Substitutions in a nanobody against CutA1

Target, the divalent ion tolerance protein CutA1 from Pseudomonadota: MKNQSPIIENSDAILVLTNLPDQHSAANIARELISRKLAACVNLLAPCQSVYQWQGKMETATEIPLLIKTTSLRYPQLEQVIRELHPYELPEIIHVPVTGGLPAYLTWLHEETRD

Starting binder, a nanobody (VHH): EVQLVESGGGLVQPGRSLTLSCAASGFTISTRKMGWYRQAPGKQRELVAAIKDDTPAYADSVKGRFTISRDNAKNSIYLQMNSLRPEDTALYYCARFPYLPGSNDGVWGQGTQVTVSS

Predicted starting complex, target first:
């Protein structure tokens, strides 16, 4: 039997980060992304304090971070869905590449994000 | 003063339609993301529909049945609700989305009650 290199070595897996103002909006976006196969998994993390400047003033806010496991291929549609459903007009949506991981998990991630 | 005033709620039978209206004053809606949220008793407020630059978005539970629209001349948004179900029963709020978490420029209306019952 021929075993080719696993796609994990050249996986296009990414982690996407966004923050939501509350648990319900976070859960809603998470369900939407999973149901459309735009993400394989979404972690709703513990609340955080976000600190930044807005219009010259130091602002703070309590937010729920989402850690989203998906692929580069799905990212454009994922971004659009988040932009449409997100309660902020300028939501934080950033991503980083996954440079390695458990091969079976990365395979599963790819399979769950195929249309 | 920035205000959102909803109207059009009421009691309807399952399968019927309602149109909600939201009139905005104190700002121009064409430059902002606007939307509708709903809250059923004992539940948290949830997004129903949003619109920015004439591009609508919908919660999965209402897709295909509800339509959000905007009329910039009347400075208003609307929610056409078709094929209403008992689970759509809620207080419906018009909202201007805040720009950023701490921008403090989000606005809620007072809400209009929609009750779907036989």
């Amino acid at each position: 039997m021929k075993n080719q290199s696993p796609i994990i070595e050249n996986s296009d897996a990414i982690l996407v980060l966004t923050n939501l103002p509350d648990q319900h909006s976070a859960a809603n976006i998470a369900r939407e992304l999973i149901s459309r196969k735009l993400a394989a998994c979404v972690n709703l993390l513990a609340p955080c304090q976000s600190v930044y400047q807005w219009q010259g003033k130091m602002e703070t806010a309590t937010e729920i971070p989402l850690l989203i496991k998906t692929t580069s291929l799905r990212y454009p549609q994922l971004e659009q869905v988040i932009r449409e459903l997100h309660p902020y007009e300028l939501p934080e949506i950033i991503h980083v590449p996954v440079t390695g991981g458990l091969p079976a998990y990365l395979t599963w991630l790819h399979e769950e994000t195929r249309d | 003063e920035v205000q959102l005033v909803e109207s059009g709620g009421g009691l309807v039978q399952p399968g019927r339609s309602l149109t909600l209206s939201c009139a905005a004053s104190g700002f121009t809606i064409s430059t902002r993301k606007m939307g509708w949220y709903r809250q059923a008793p004992g539940k948290q407020r949830e997004l129903v529909a949003a619109i920015k630059d004439d591009t609508p978005a919908y919660a999965d539970s209402v897709k295909g049945r509800f339509t959000i629209s905007r009329d910039n001349a009347k400075n208003s948004i609307y929610l056409q609700m078709n094929s209403l179900r008992p689970e759509d029963t809620a207080l419906y709020y018009c909202a201007r989305f805040p720009y950023l978490p701490g921008s403090n420029d989000g606005v809620w209306g007072q809400g209009t009650q929609v009750t779907v019952s036989s």

The site combined a helical surface (H24 to R36 and R83 to L85), a loop from H86 to L90, and strands bearing Y52 and W54. The binder's CDR3 lay across the loop and strands, pairing its backbone with target E89 and L90. Binder R32 and K52 formed salt bridges with target E89, while binder K33 hydrogen-bonded to the backbone of target R83, E84 and H86.

Numbering is sequential along each chain and follows no antibody scheme. All structures and all effects on binding were computed, not measured. Each trial altered the incumbent, the best binder up to that point.

Trial 1. G102D replaced a CDR3 glycine whose backbone hydrogen-bonded to target Y52. The substitution was predicted to be neutral for affinity and was not kept. Aspartate preserved the bond and rested against target E59, where repulsion between like charges may have cancelled the benefit of added contact.

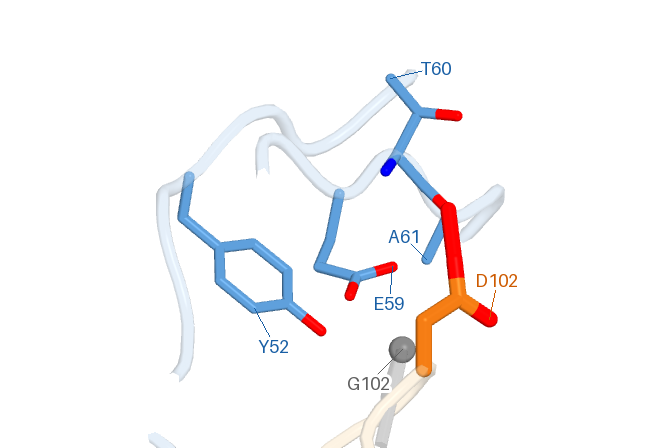
G102D, with the old residue in gray, the new side chain in orange, and target Y52, E59, T60 and A61 in blue. In every panel, a dashed line is a polar contact in that particular model; the text follows the consensus of the predictions, so the two can differ.

Trial 2. Y99D changed a CDR3 tyrosine that contacted target W54, E89 and L90 and paired its backbone with E89 and L90. In a word, the prediction was worse, and the starting design stayed. The variant could not be placed reliably on the target, so its contacts were unknown. A plausible cause was the negative charge introduced beside target E89.

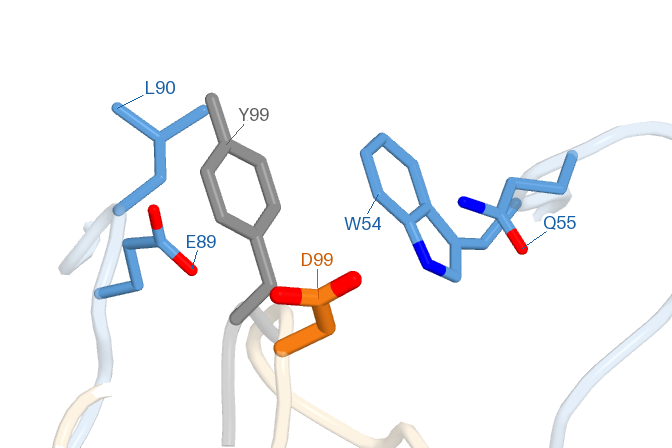
Y99D with target W54, Q55, E89 and L90.

Trial 3. P101A replaced a CDR3 proline lying against target Y52, E63 and Y88. Relative to the incumbent, the variant was expected to bind better, and it was carried forward. Alanine gave up target E63, kept both tyrosines and added a backbone hydrogen bond to target Y52, while binder P98 gained contact with target Y88. Unlike proline, alanine has an amide hydrogen and no ring restraining its backbone, and either difference could have helped the loop settle.

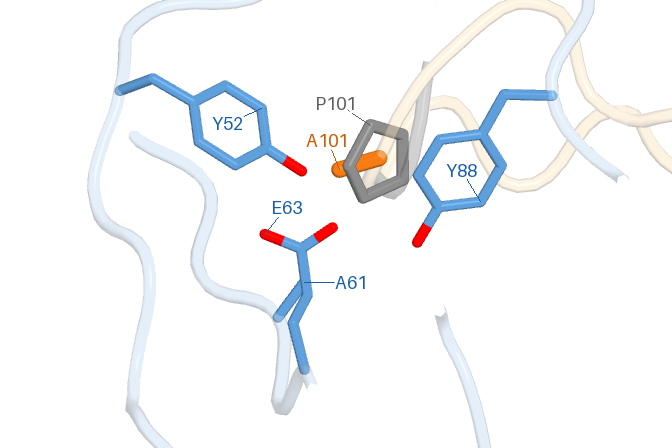
P101A with target Y52, A61, E63 and Y88.

Trial 4. A50G removed a CDR2 methyl group that only grazed target E84. The computed verdict was unchanged binding, so alanine stayed. Glycine made no persistent contact, and binder K33 lost its packing against target E89. The methyl group apparently contributed little.

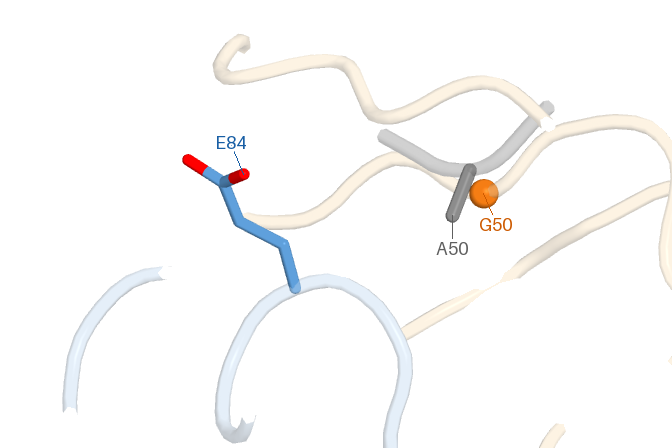
A50G with target E84.

Trial 5. L100V shortened a CDR3 leucine that touched target W54 and L90. The substitution left modelled affinity about the same and was set aside. Valine reached both residues, although binder P98 lost contact with target Y88. A smaller hydrophobic side chain seemed sufficient here.

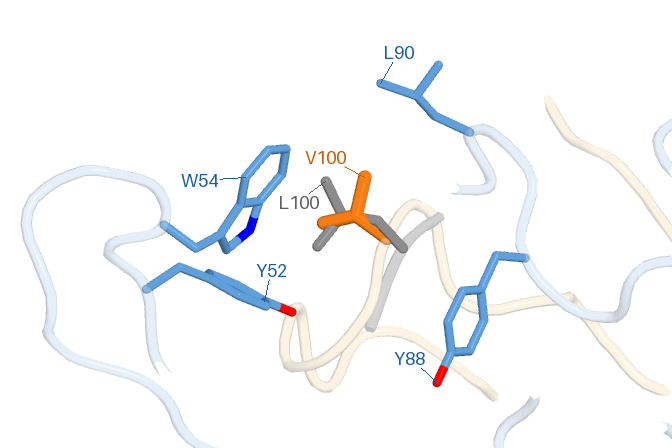
L100V with target Y52, W54, Y88 and L90.

Trial 6. A59Y replaced a CDR2 alanine that had no lasting contact with the target. The prediction, in brief, was far better, and this variant, which also carried P101A, became the incumbent. Tyrosine packed against target N28, E32 and L85. The backbones of binder Y58 and D60 gained hydrogen bonds to target R36 and E32, respectively, while binder L100 lost target L90. The large ring probably filled unused space against the helices and steadied its neighbours there.

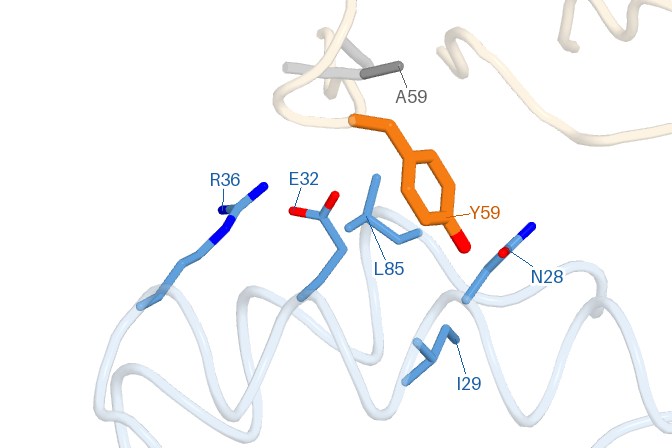
A59Y with target N28, I29, E32, R36 and L85.

Trial 7. L100V was applied to the new incumbent, in which the leucine touched target Y52 and W54. The variant was expected to bind about as well as its parent, and leucine remained. Valine held both contacts and added target L90, but binder G102 lost its hydrogen bond to target Y52 and binder S103 came off target W54. These shifts may have balanced out.

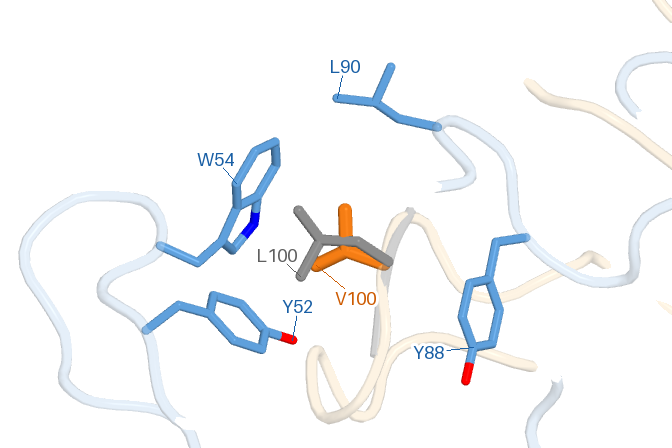
L100V with target Y52, W54, Y88 and L90.

Trial 8. F97M changed a CDR3 phenylalanine resting on target H86 and P87. The verdict was improved predicted binding, and F97M joined P101A and A59Y. Methionine touched only target P87, but binder Y59 gained a hydrogen bond to the backbone of target L85. The local contacts did not explain the gain; a flexible side chain may have let the rest of the binder seat better.

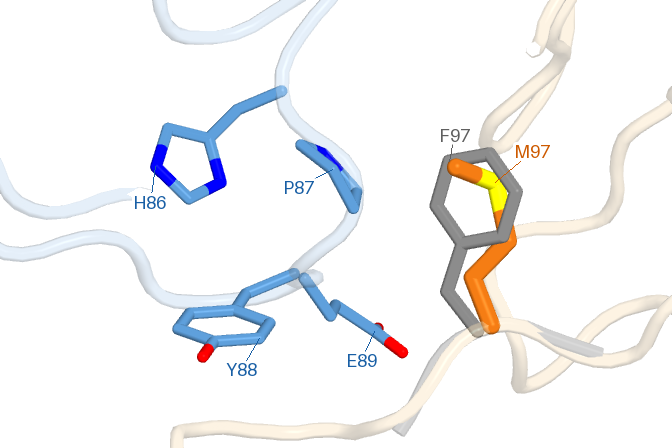
F97M with target H86, P87, Y88 and E89.

Trial 9. G102M put a long side chain on the glycine whose backbone bonded to target Y52. The substitution was neutral with respect to predicted affinity and was not adopted. Methionine kept the bond and spread over target S50, Y52, E59, T60 and A61, while binder A101 lost its packing on target Y52. That loss, or the cost of ordering a flexible side chain, may have offset the wider contact.

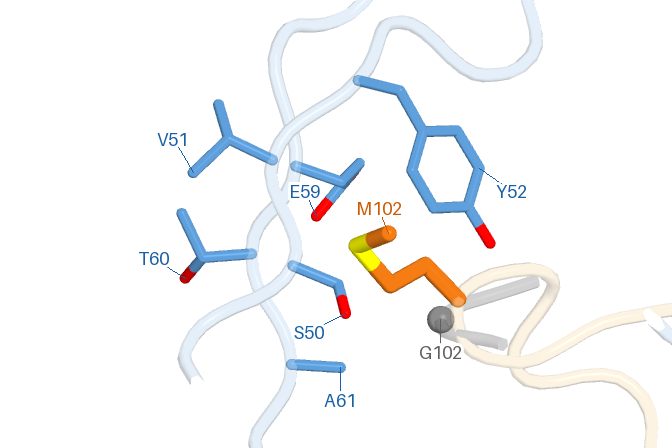
G102M with target S50, Y52, E59, T60 and A61.

Trial 10. R32Y replaced the CDR1 arginine that formed a salt bridge with target E89. In a word, the computed effect was neutral, and arginine stayed. Tyrosine only brushed target E89, and binder P98 picked up target Y88. The bridge appeared dispensable, perhaps because binder K33 and K52 also engaged that glutamate.

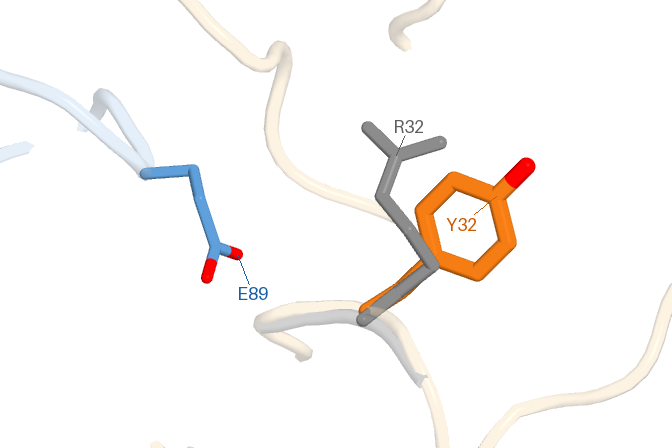
R32Y with target E89.

Trial 11. Y59A restored alanine in place of the tyrosine that contacted target N28, I29, E32 and L85 and hydrogen-bonded to the L85 backbone. Relative to the incumbent, it was predicted to bind far worse and was rejected. Alanine held no stable contact. The backbone bonds from binder Y58 and D60 disappeared, as did the salt bridge from binder R32. New contacts elsewhere, including a salt bridge from binder K63 to target E32, evidently did not compensate, which supported an anchoring role for the tyrosine.

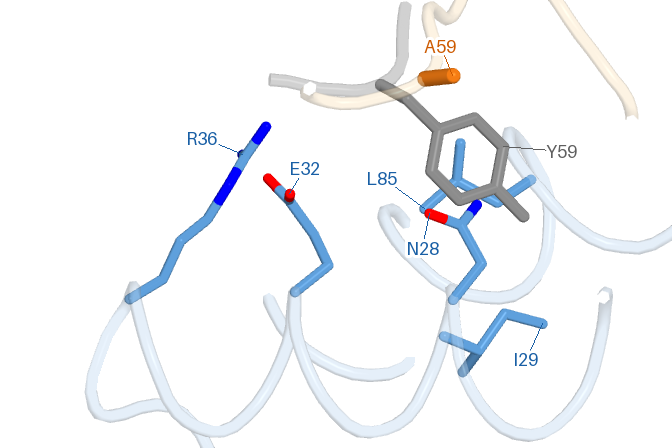
Y59A with target N28, I29, E32, R36 and L85.

Trial 12. Y59L exchanged the same tyrosine, seated against target N28, I29, E32 and L85, for an aliphatic side chain. The modelled verdict was greatly reduced binding, so tyrosine remained. Leucine scarcely reached target N28 and E32, and the hydrogen bonds from binder Y58 to target R36 and from binder D60 to target S35 were lost. Hydrophobicity alone seemed inadequate without tyrosine's length, flat ring or hydroxyl.

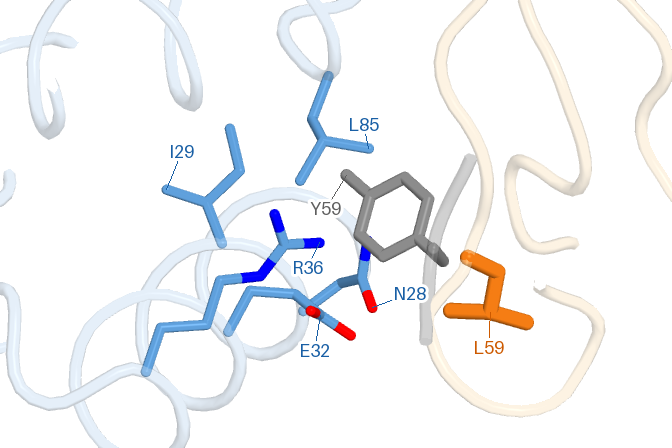
Y59L with target N28, I29, E32, R36 and L85.

Trial 13. A50F enlarged the CDR2 alanine that lightly touched target E84. The substitution sharply reduced predicted affinity and was discarded. Phenylalanine contacted target E84, L85, H86 and P87, but binder K33 lost its hydrogen bonds to the backbone of target R83 and E84 and engaged target Y88 instead. Binder Q44 also gave way to binder E46 in packing on target H24. The ring probably crowded the lysine out of a favorable position.

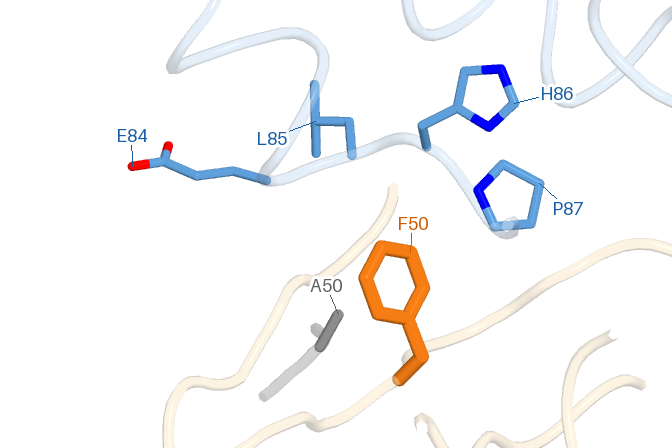
A50F with target E84, L85, H86 and P87.

Trial 14. L100F placed an aromatic ring where leucine met target Y52 and W54. The one-word summary of the prediction was neutral, and the incumbent stood. Phenylalanine kept both contacts and extended to target L90, suggesting that this patch had room for more bulk but gained little from it.

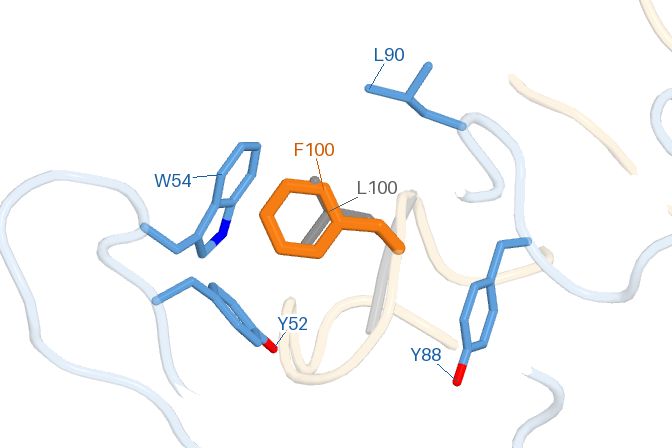
L100F with target Y52, W54, Y88 and L90.

Trial 15. L100V again shortened the leucine against target Y52 and W54, now with F97M present. Relative to the incumbent, it was expected to bind about the same, and it was not retained. Valine traded target Y52 for L90, and binder S103 lost target W54. Every side chain tried at position 100 was hydrophobic and reached that tryptophan, which may explain their similar outcomes.

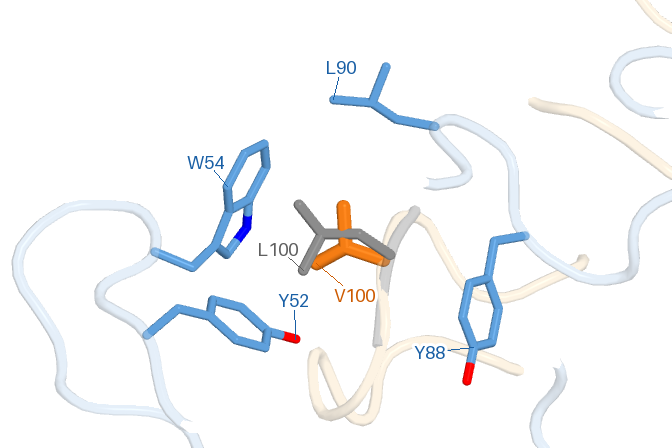
L100V with target Y52, W54, Y88 and L90.

Trial 16. N104D changed a CDR3 asparagine in marginal contact with target E59. The verdict was no change in computed binding, and asparagine stayed. Aspartate had no consistent partner on the target, so the position was probably too peripheral for its charge to matter.

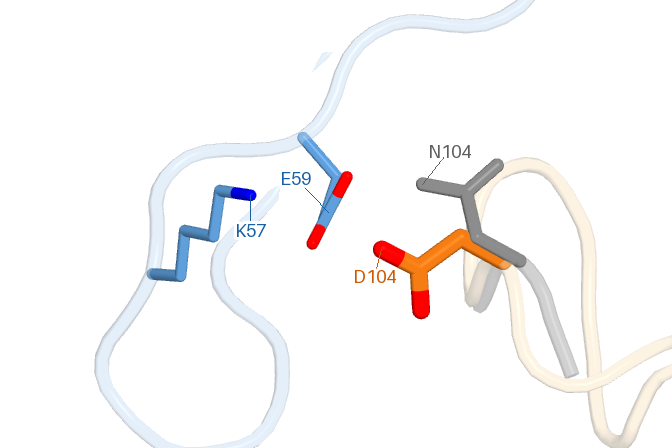
N104D with target K57 and E59.

Trial 17. Y99R replaced the tyrosine that lay against target W54, E89 and L90 and paired with the target loop's backbone. The substitution was predicted to preserve affinity and was not carried forward. Arginine kept the pairing and the contact with target W54, lost the packing on target L90, and formed a salt bridge with target E89. Binder K52 lost its own bridge to that glutamate, so one charge pair may simply have replaced another. Binder Y59 and A101 also stopped packing against target I29 and Y52, respectively.

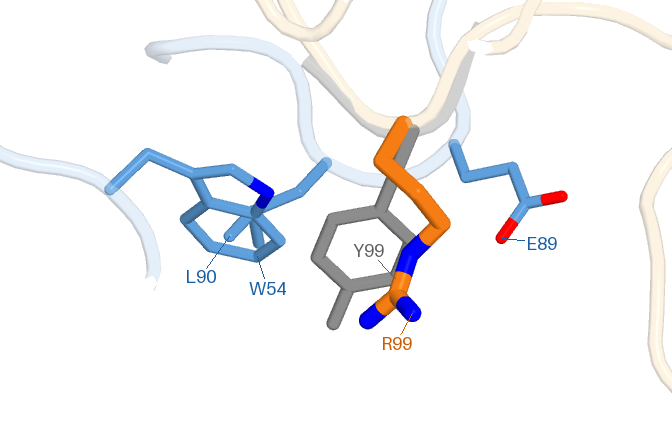
Y99R with target W54, E89 and L90.

Trial 18. Y99T put a small polar residue in place of the same tyrosine on target W54, E89 and L90. In a word, the modelled result was neutral, leaving the incumbent in place. Threonine packed only against target W54 but retained the backbone pairing. Binder P98 gained target Y88 as binder A101 lost its packing on target Y52. The backbone bonds seemed to matter more here than the ring, and the aspartate result was more readily explained by charge than by size.

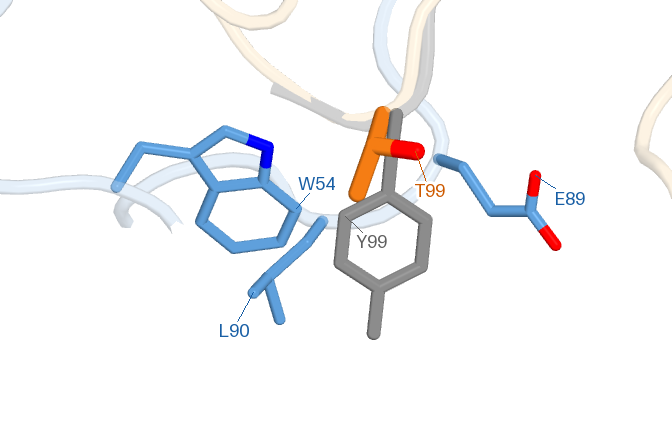
Y99T with target W54, E89 and L90.

The best design overall was A59Y+F97M+P101A. It was predicted to bind far better than the start, and its interface was modelled with confidence.

Final sequence: EVQLVESGGGLVQPGRSLTLSCAASGFTISTRKMGWYRQAPGKQRELVAAIKDDTPAYYDSVKGRFTISRDNAKNSIYLQMNSLRPEDTALYYCARMPYLAGSNDGVWGQGTQVTVSS

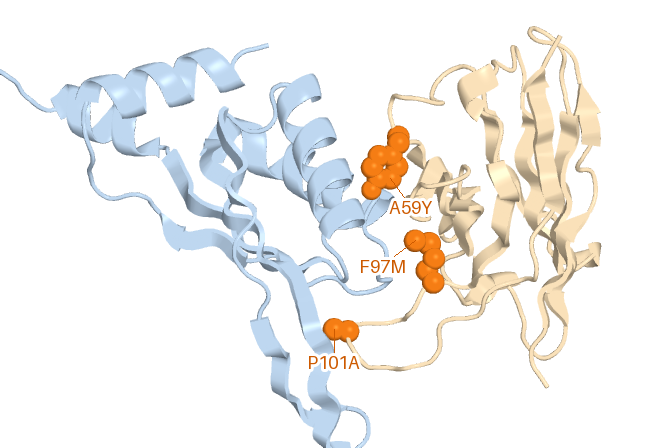
The final complex, with the target in pale blue, the binder in pale orange and the side chains of A59Y+F97M+P101A as orange spheres.

Above all, the predictions favored tyrosine at binder position 59, set against target N28, I29, E32 and L85; neither alanine nor leucine could stand in for it. In CDR3 they preferred methionine to phenylalanine at 97, beside target P87, and alanine to proline at 101, beside target Y52 and Y88. The favored interface also kept the backbone pairing of binder 98 and 99 with the target loop, the bonds from binder K33 to the target backbone, and positive charge around target E89, although binder R32 was replaceable.

Binder position 100 accepted leucine, valine or phenylalanine, and 99 accepted tyrosine, arginine or threonine, while the changes at 102 and 104 brought no predicted gain. The models argued against an acidic residue at binder 99, next to target E89, and against a bulky ring at binder 50, where alanine or glycine appeared to leave room for binder K33.